# Reading a Nanobody Interface on a DUF4351 Domain

What should a binder offer D62? This helical aspartate has D61 beside it and D65 one turn further on, so the surface here is strongly acidic. Close by lie the apolar L58 and L77, the aromatic Y75, and a loop containing L51 and D52. The target is a DUF4351 domain-containing protein from Clostridium, and the binder is a nanobody, numbered sequentially along its chain.

Everything below is computed, not measured: both the structures and the effect of each sequence change are inferred from how a structure prediction model rates the interface. Whether any of these designs really binds is unknown.

Target sequence: MKQKVRKETEKETRKQERENIRLKDIERVKNLLTKKFGVLNNGYNKKIEGLDSDTLNLIIDDILDVENIKDLEKYFL

Starting nanobody, the first parent sequence: QVQLVESGGGLAKPGGSLRLSCVATGTTFNIPIMGWYRQAPGKDRELVAEIRSTGRTNYADSVKGRFTISRDDAKNAVYLQMSDLKSEDTAVYYCNIRELSRSGGRVGPEEYWGQGTRVTVSS

In the starting model, the binder's R52 and R56 (CDR2) form salt bridges in the acidic patch, while L100 and V107 (CDR3) cover apolar surface around L77.

## 1. G108A

What can a single methyl group do in CDR3? With G108A, the variant is predicted to bind better, and it becomes the parent sequence. G108 only grazes the target's D52 and T55, whereas A108 rests against D52. Nearby, P109 gains L58 and L100 gives up L77. The small extra surface probably helps.

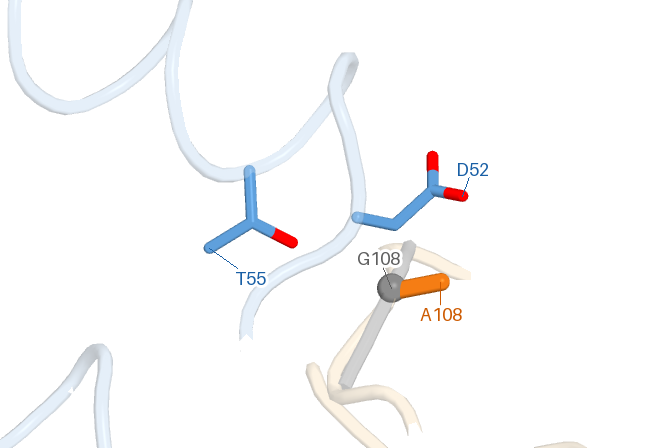
Close-up of G108A near the target's D52 and T55, with the old side chain gray, the new one orange and the target blue. Only one of the repeated predictions is pictured each time, with dashes for its possible hydrogen bonds; some don't hold up in repeat predictions, and the text doesn't count them.

## 2. R52N, T54P and S101I

Can CDR2 give up an arginine and a threonine while CDR3 takes an isoleucine? Carrying R52N, T54P and S101I, the variant is predicted to bind far worse, so the parent sequence stands. In the parent, R52 pairs with D61 and D62, T54 touches D62 and D65, and S101 brushes L77. The variant has no reliable pose to compare. Losing a positive charge beside two aspartates is a likely part of the problem, but the three edits cannot be separated.

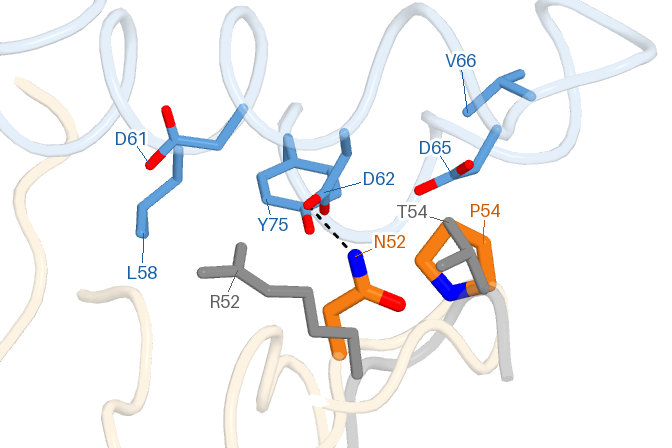
Close-up of R52N and T54P, with the target's L58, D61, D62, D65, V66 and Y75.

## 3. R106S

Does CDR3 need the long, charged side chain at 106? After R106S, the variant is predicted to bind worse, and the parent sequence is kept. R106 forms a salt bridge with the target's E19 and lies against R22 and D52, despite sharing R22's charge. S106 keeps only D52. The short side chain presumably leaves too much surface uncovered.

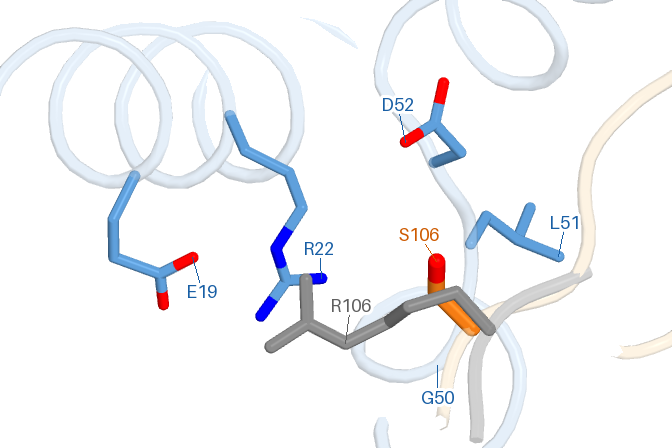
Close-up of R106S, with the target's E19, R22, G50, L51 and D52.

## 4. S53A and R106L

What if position 106 keeps its bulk but loses its charge, while CDR2 drops a hydroxyl? Together, S53A and R106L give a variant that is predicted to bind better, and both enter the parent sequence. A53 still sits against K74, as S53 did. L106 gives up E19 and R22, makes a hydrogen bond to D52 through its own backbone, and covers D54 and L58; P109 loses L58. An apolar side chain probably suits L58, though the gain belongs to the pair.

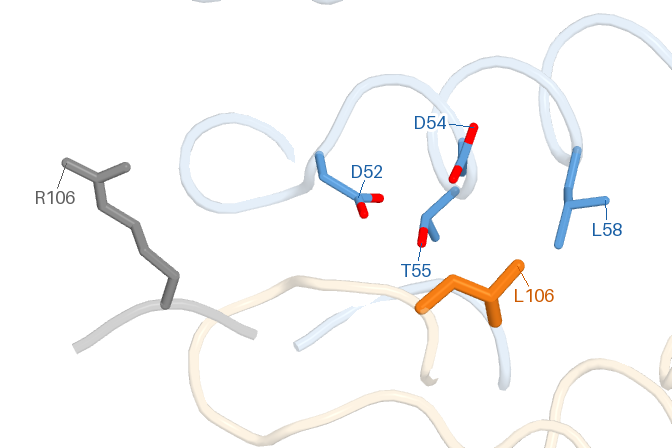
Close-up of R106L, the old binder laid onto the new pose, with the target's D52, D54, T55 and L58.

## 5. N30R, P32F and T54N

Would larger side chains in CDR1 and an amide in CDR2 hold on more firmly? Bearing N30R, P32F and T54N, the variant is predicted to bind far worse, and the parent sequence remains. There, N30's side chain hydrogen-bonds to the backbone of K74 and F76, P32 meets Y75, and T54 hydrogen-bonds to D62 while touching V66 and Y75. None of this can be traced in the variant, whose pose is unreliable. The added bulk in CDR1 may be hard to fit, but no edit can be singled out.

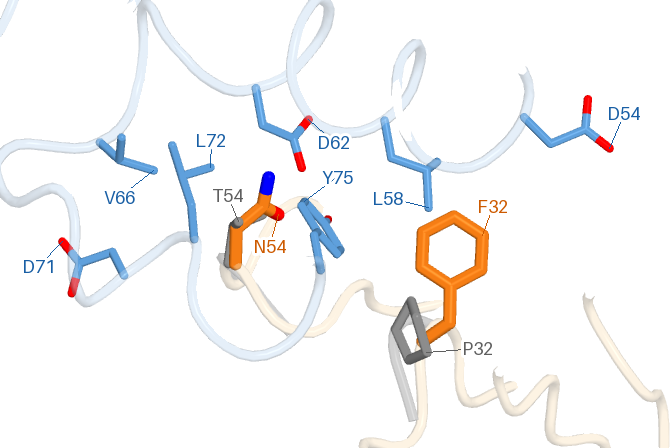
Close-up of T54N and P32F, the variant laid onto the earlier design's pose, with the target's D54, L58, D62, V66, D71, L72 and Y75.

## 6. R56K

Is any positive charge good enough at CDR2 position 56? For R56K, the variant is predicted to bind about equally well, and the parent sequence is left unchanged. R56 hydrogen-bonds to the backbone of D61 and forms salt bridges with D62 and D65; K56 keeps only the one with D62, while R52 gains contact there. Retaining the charge probably explains the small effect.

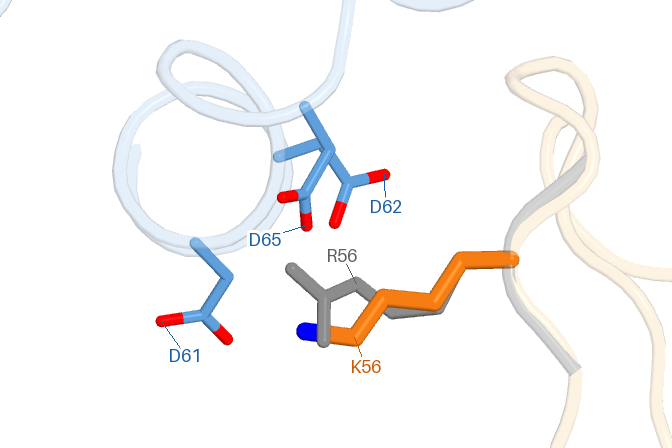
Close-up of R56K, with the target's D61, D62 and D65.

## 7. P32F, R52V and R56Y

And if both CDR2 arginines go at once, with a phenylalanine arriving in CDR1? Under P32F, R52V and R56Y, the variant is predicted to bind far worse; the parent sequence holds. R52 and R56 supply the salt bridges to D61, D62 and D65, and P32 touches Y75. No trustworthy pose replaces them. Removing two positive charges from an acidic patch is a plausible cause, although P32F may contribute.

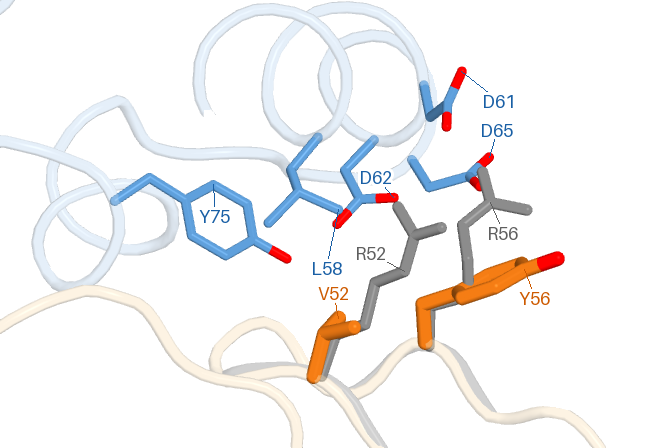
Close-up of R56Y and R52V, the variant laid onto the earlier design's pose, with the target's L58, D61, D62, D65 and Y75.

## 8. L100R, G104K and L106F

Could CDR3 carry more positive charge? Given L100R, G104K and L106F, the variant is predicted to bind far worse, and the parent sequence persists. Its L100 covers L51 and T55, G104 shares a backbone-to-backbone hydrogen bond with D52, and L106 reaches D54 and L58. The variant's placement is too uncertain to read. Putting a charge where L100 meets L51 probably costs something, but the edits remain entangled.

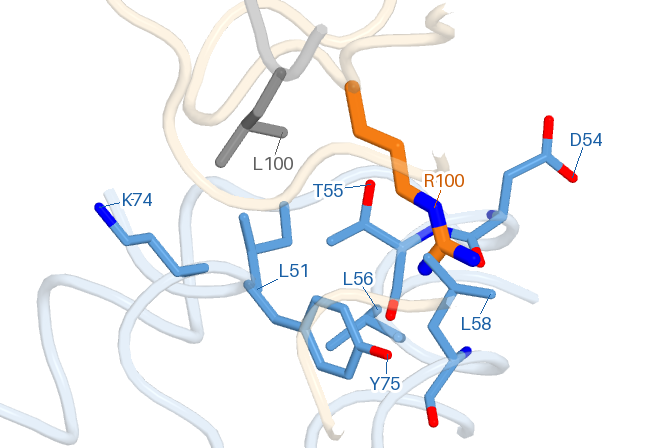
Close-up of L100R, the variant laid onto the earlier design's pose, with the target's L51, D54, T55, L56, L58, K74 and Y75.

## 9. F29W, N30G and R98P

What happens when CDR1 gains a larger ring but loses its neighboring amide, and CDR3 takes a proline? With F29W, N30G and R98P in place, the variant is predicted to bind far worse. The parent sequence is retained: F29 touches L77, N30 hydrogen-bonds to the backbone of K74 and F76, and R98 has no steady target contact. Losing N30's polar side chain may matter, but without a dependable pose the contacts cannot settle it.

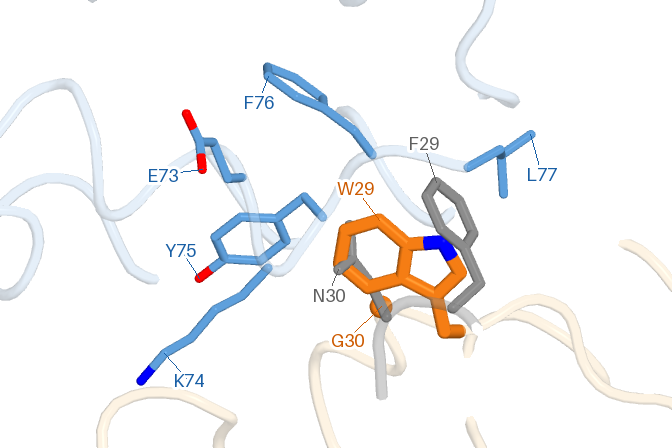
Close-up of N30G and F29W, with the target's E73, K74, Y75, F76 and L77.

## 10. F29W and R56K

Does the bigger ring fare differently beside the lysine already seen at 56? Combining F29W and R56K, the variant is predicted to bind worse, and the parent sequence stays. W29 leaves L77 and merely grazes K74; K56 now only skims D61, D62 and D65, though R52 gains contact with D62. Since R56K alone changes little, F29W, or its pairing with the lysine, is the likelier source of the loss, perhaps because the ring is too large.

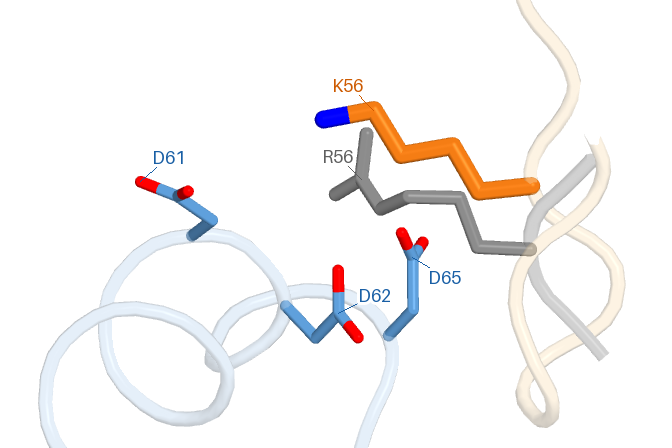
Close-up of R56K in this variant, with the target's D61, D62 and D65.

## 11. F29L and L106F

Can an aromatic ring move, in effect, from CDR1 to CDR3? Through F29L and L106F, the variant is predicted to bind about as well as before, so the parent sequence does not change. L29 loses F29's hold on L77, and L100 loses T55. F106 trades D54, L58 and the backbone hydrogen bond to D52 for contacts with R22, G50 and D52. These losses and gains may offset each other.

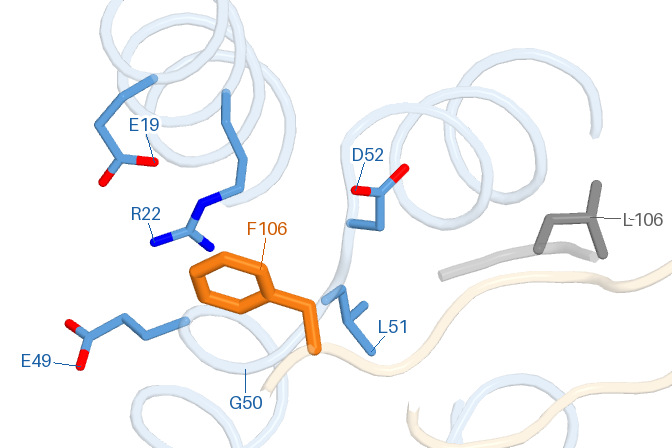
Close-up of L106F, the old binder laid onto the new pose, with the target's E19, R22, E49, G50, L51 and D52.

## 12. R52P and R102Y

What becomes of the acidic patch without R52, if CDR3 offers a tyrosine? Using R52P and R102Y, the variant is predicted to bind far worse; the parent sequence survives. The whole pose shifts: P52 lands on T13 and Y102 on I21, far from the salt bridges R52 makes with D61 and D62. Loss of that charge probably loosens the original docking, though R102Y changes too.

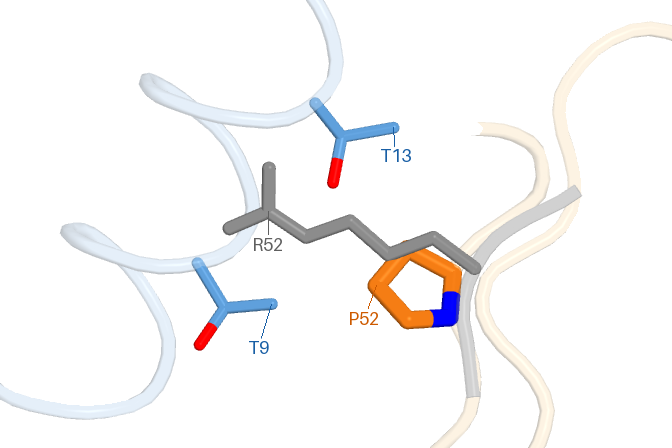
Close-up of R52P, the old binder laid onto the new pose, with the target's T9 and T13.

## 13. N30R and G104F

Is there space for arginine in CDR1 and phenylalanine in CDR3? On taking N30R and G104F, the variant is predicted to bind far worse, and the parent sequence endures. N30 hydrogen-bonds to the backbone of K74 and F76, and G104 pairs backbone to backbone with D52. No clear pose emerges afterward. Both newcomers are much larger, which may be the difficulty, but their effects are not separated.

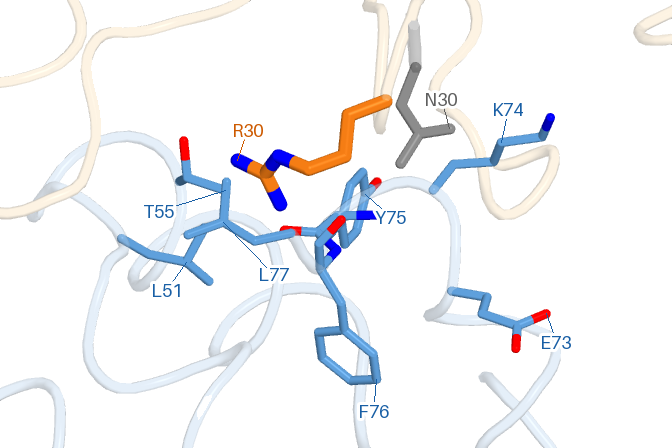
Close-up of N30R, the variant laid onto the earlier design's pose, with the target's L51, T55, E73, K74, Y75, F76 and L77.

## 14. A53P

How much can one proline change in CDR2? For A53P alone, the variant is predicted to bind far worse, leaving the parent sequence intact. A53 rests on K74, a modest contact, and P53 yields no reliable pose. So small a contact hardly explains so large a drop; proline's stiffness may disturb the loop instead.

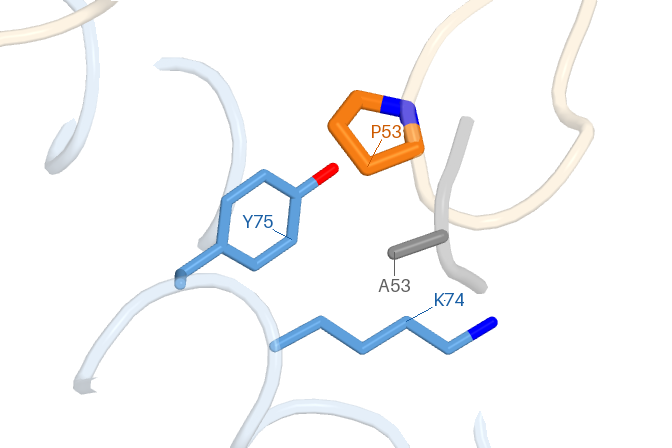
Close-up of A53P, with the target's K74 and Y75.

## 15. G105R and L106R

Could a pair of arginines serve CDR3 here? Adopting G105R and L106R, the variant is predicted to bind far worse, and the parent sequence is unaltered. G105 skims D52 and T55, while R105 just reaches G50. R106 recovers the salt bridge with E19 but again sits near the like-charged R22, losing D54 and L58. Crowding two positive charges near R22 is probably unfavorable, though the contacts do not divide the blame.

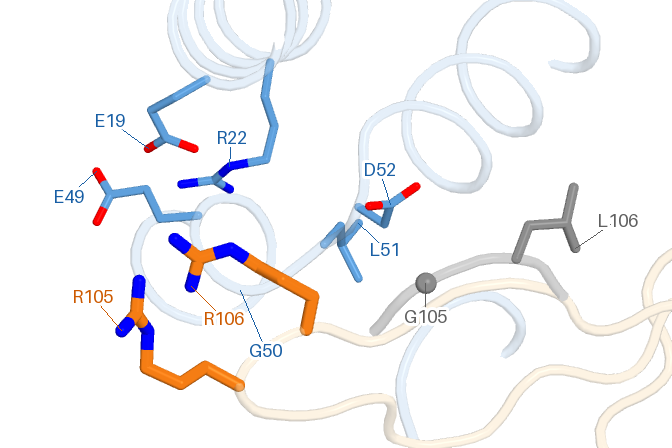
Close-up of L106R and G105R, the old binder laid onto the new pose, with the target's E19, R22, E49, G50, L51 and D52.

## 16. T54Q

Would a longer polar side chain at CDR2 position 54 reach more of the target? T54Q stands alone here, and the variant is predicted to bind far worse; the parent sequence continues. T54 hydrogen-bonds to D62 and touches V66 and Y75. Q54 loses that bond and only brushes D65, K74 and Y75. The longer side chain is probably too big for this spot.

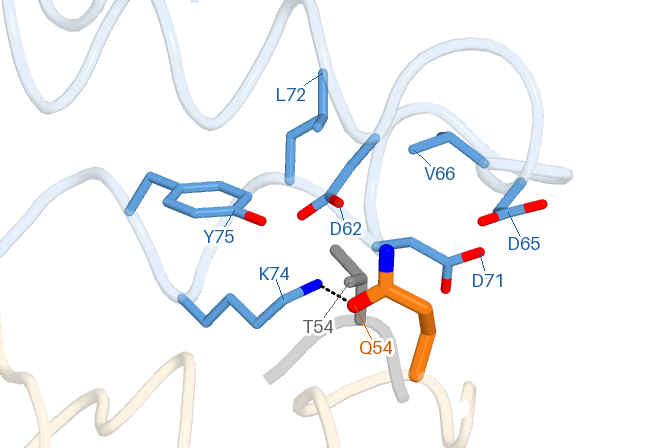
Close-up of T54Q, with the target's D62, D65, V66, D71, L72, K74 and Y75.

## 17. R52G, G104D and G105S

What if CDR2 loses its arginine while two CDR3 glycines gain side chains? Having R52G, G104D and G105S, the variant is predicted to bind far worse, and the parent sequence is carried on. R52 pairs with D61 and D62, G104 bonds to D52 backbone to backbone, and G105 grazes D52 and T55. The variant's pose is not dependable. A lost positive charge and a new negative one near D52 both look unfavorable, but their shares are unknown.

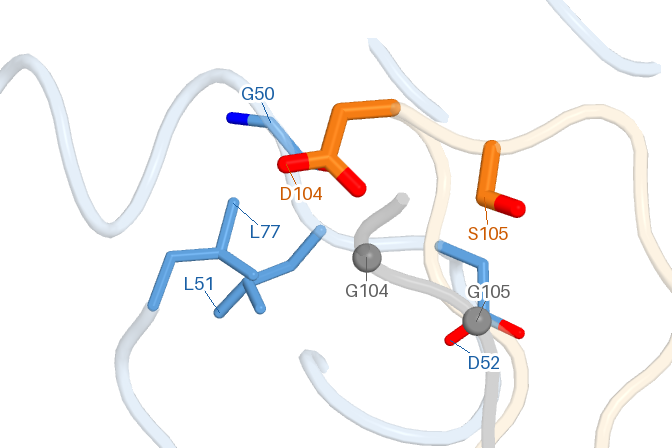
Close-up of G104D and G105S, the variant laid onto the earlier design's pose, with the target's G50, L51, D52 and L77.

## 18. N30K, T54V and P109V

Can lysine succeed asparagine in CDR1 while valines enter CDR2 and CDR3? Joined as N30K, T54V and P109V, the variant is predicted to bind better, and all three edits enter the parent sequence. K30's side chain hydrogen-bonds to the backbone of E73 and F76 and covers L77. V54 gives up the hydrogen bond to D62 but touches D62, D65 and K74; V109 gains D54 and T55, while I33 loses L58. Compact apolar side chains probably fit well at 54 and 109, though the gain is shared.

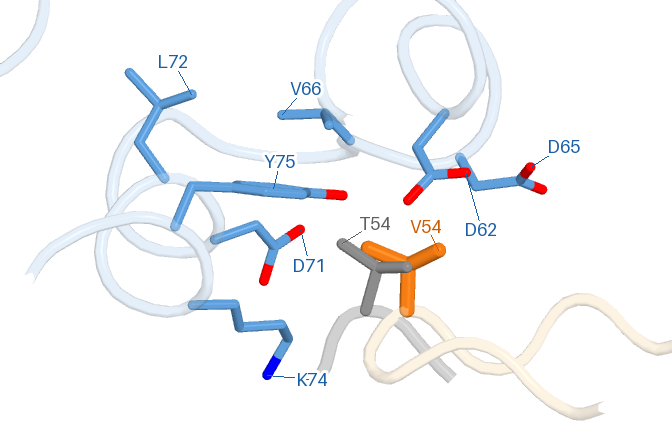
Close-up of T54V, with the target's D62, D65, V66, D71, L72, K74 and Y75.

## The best design

This last variant is the best overall, and is predicted to bind far better than the starting nanobody. It carries N30K, S53A, T54V, R106L, G108A and P109V.

Best design: QVQLVESGGGLAKPGGSLRLSCVATGTTFKIPIMGWYRQAPGKDRELVAEIRAVGRTNYADSVKGRFTISRDDAKNAVYLQMSDLKSEDTAVYYCNIRELSRSGGLVAVEEYWGQGTRVTVSS

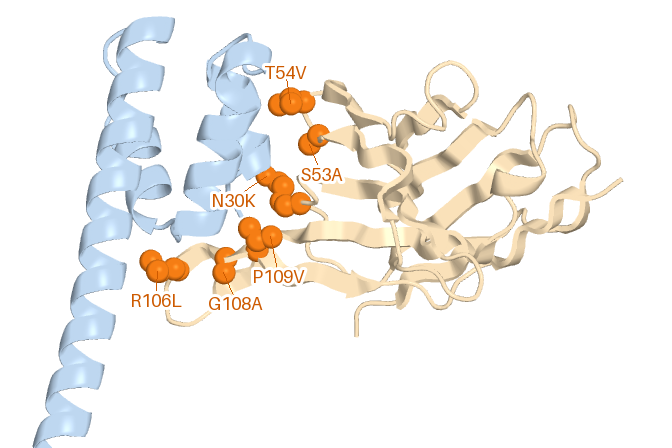
The whole complex, target pale blue and binder pale orange, with the side chains that differ from the start as orange spheres.

## What this target wants from a binder

Which positions carry the interface? The predictions favor positive charge in CDR2 facing D61, D62 and D65. Every variant lacking R52 does far worse, always alongside other edits. At 56, lysine alone nearly matches arginine; tyrosine appears only in a failing combination.

Position 54 favors a compact side chain: threonine serves, valine belongs to a winning set, and glutamine alone is strongly disfavored. At 53, alanine is accepted and proline is not. In CDR1, position 30 does best with a side chain that hydrogen-bonds to the backbone around E73 to F76. Lysine appears in a gain, but arginine in two failures, so charge alone is not the rule. Tryptophan at 29 looks risky.

In CDR3, position 106 favors apolar bulk: serine is worse, leucine joins a gain, and phenylalanine is tolerated alongside F29L. L100 and V107 cover apolar surface near L77, and the one test of a charge at 100 fails in company. Keeping G104 seems prudent, since each replacement falls within a failing set. Small additions at 108 and 109 are favored, the first on its own evidence, the second only as part of a group.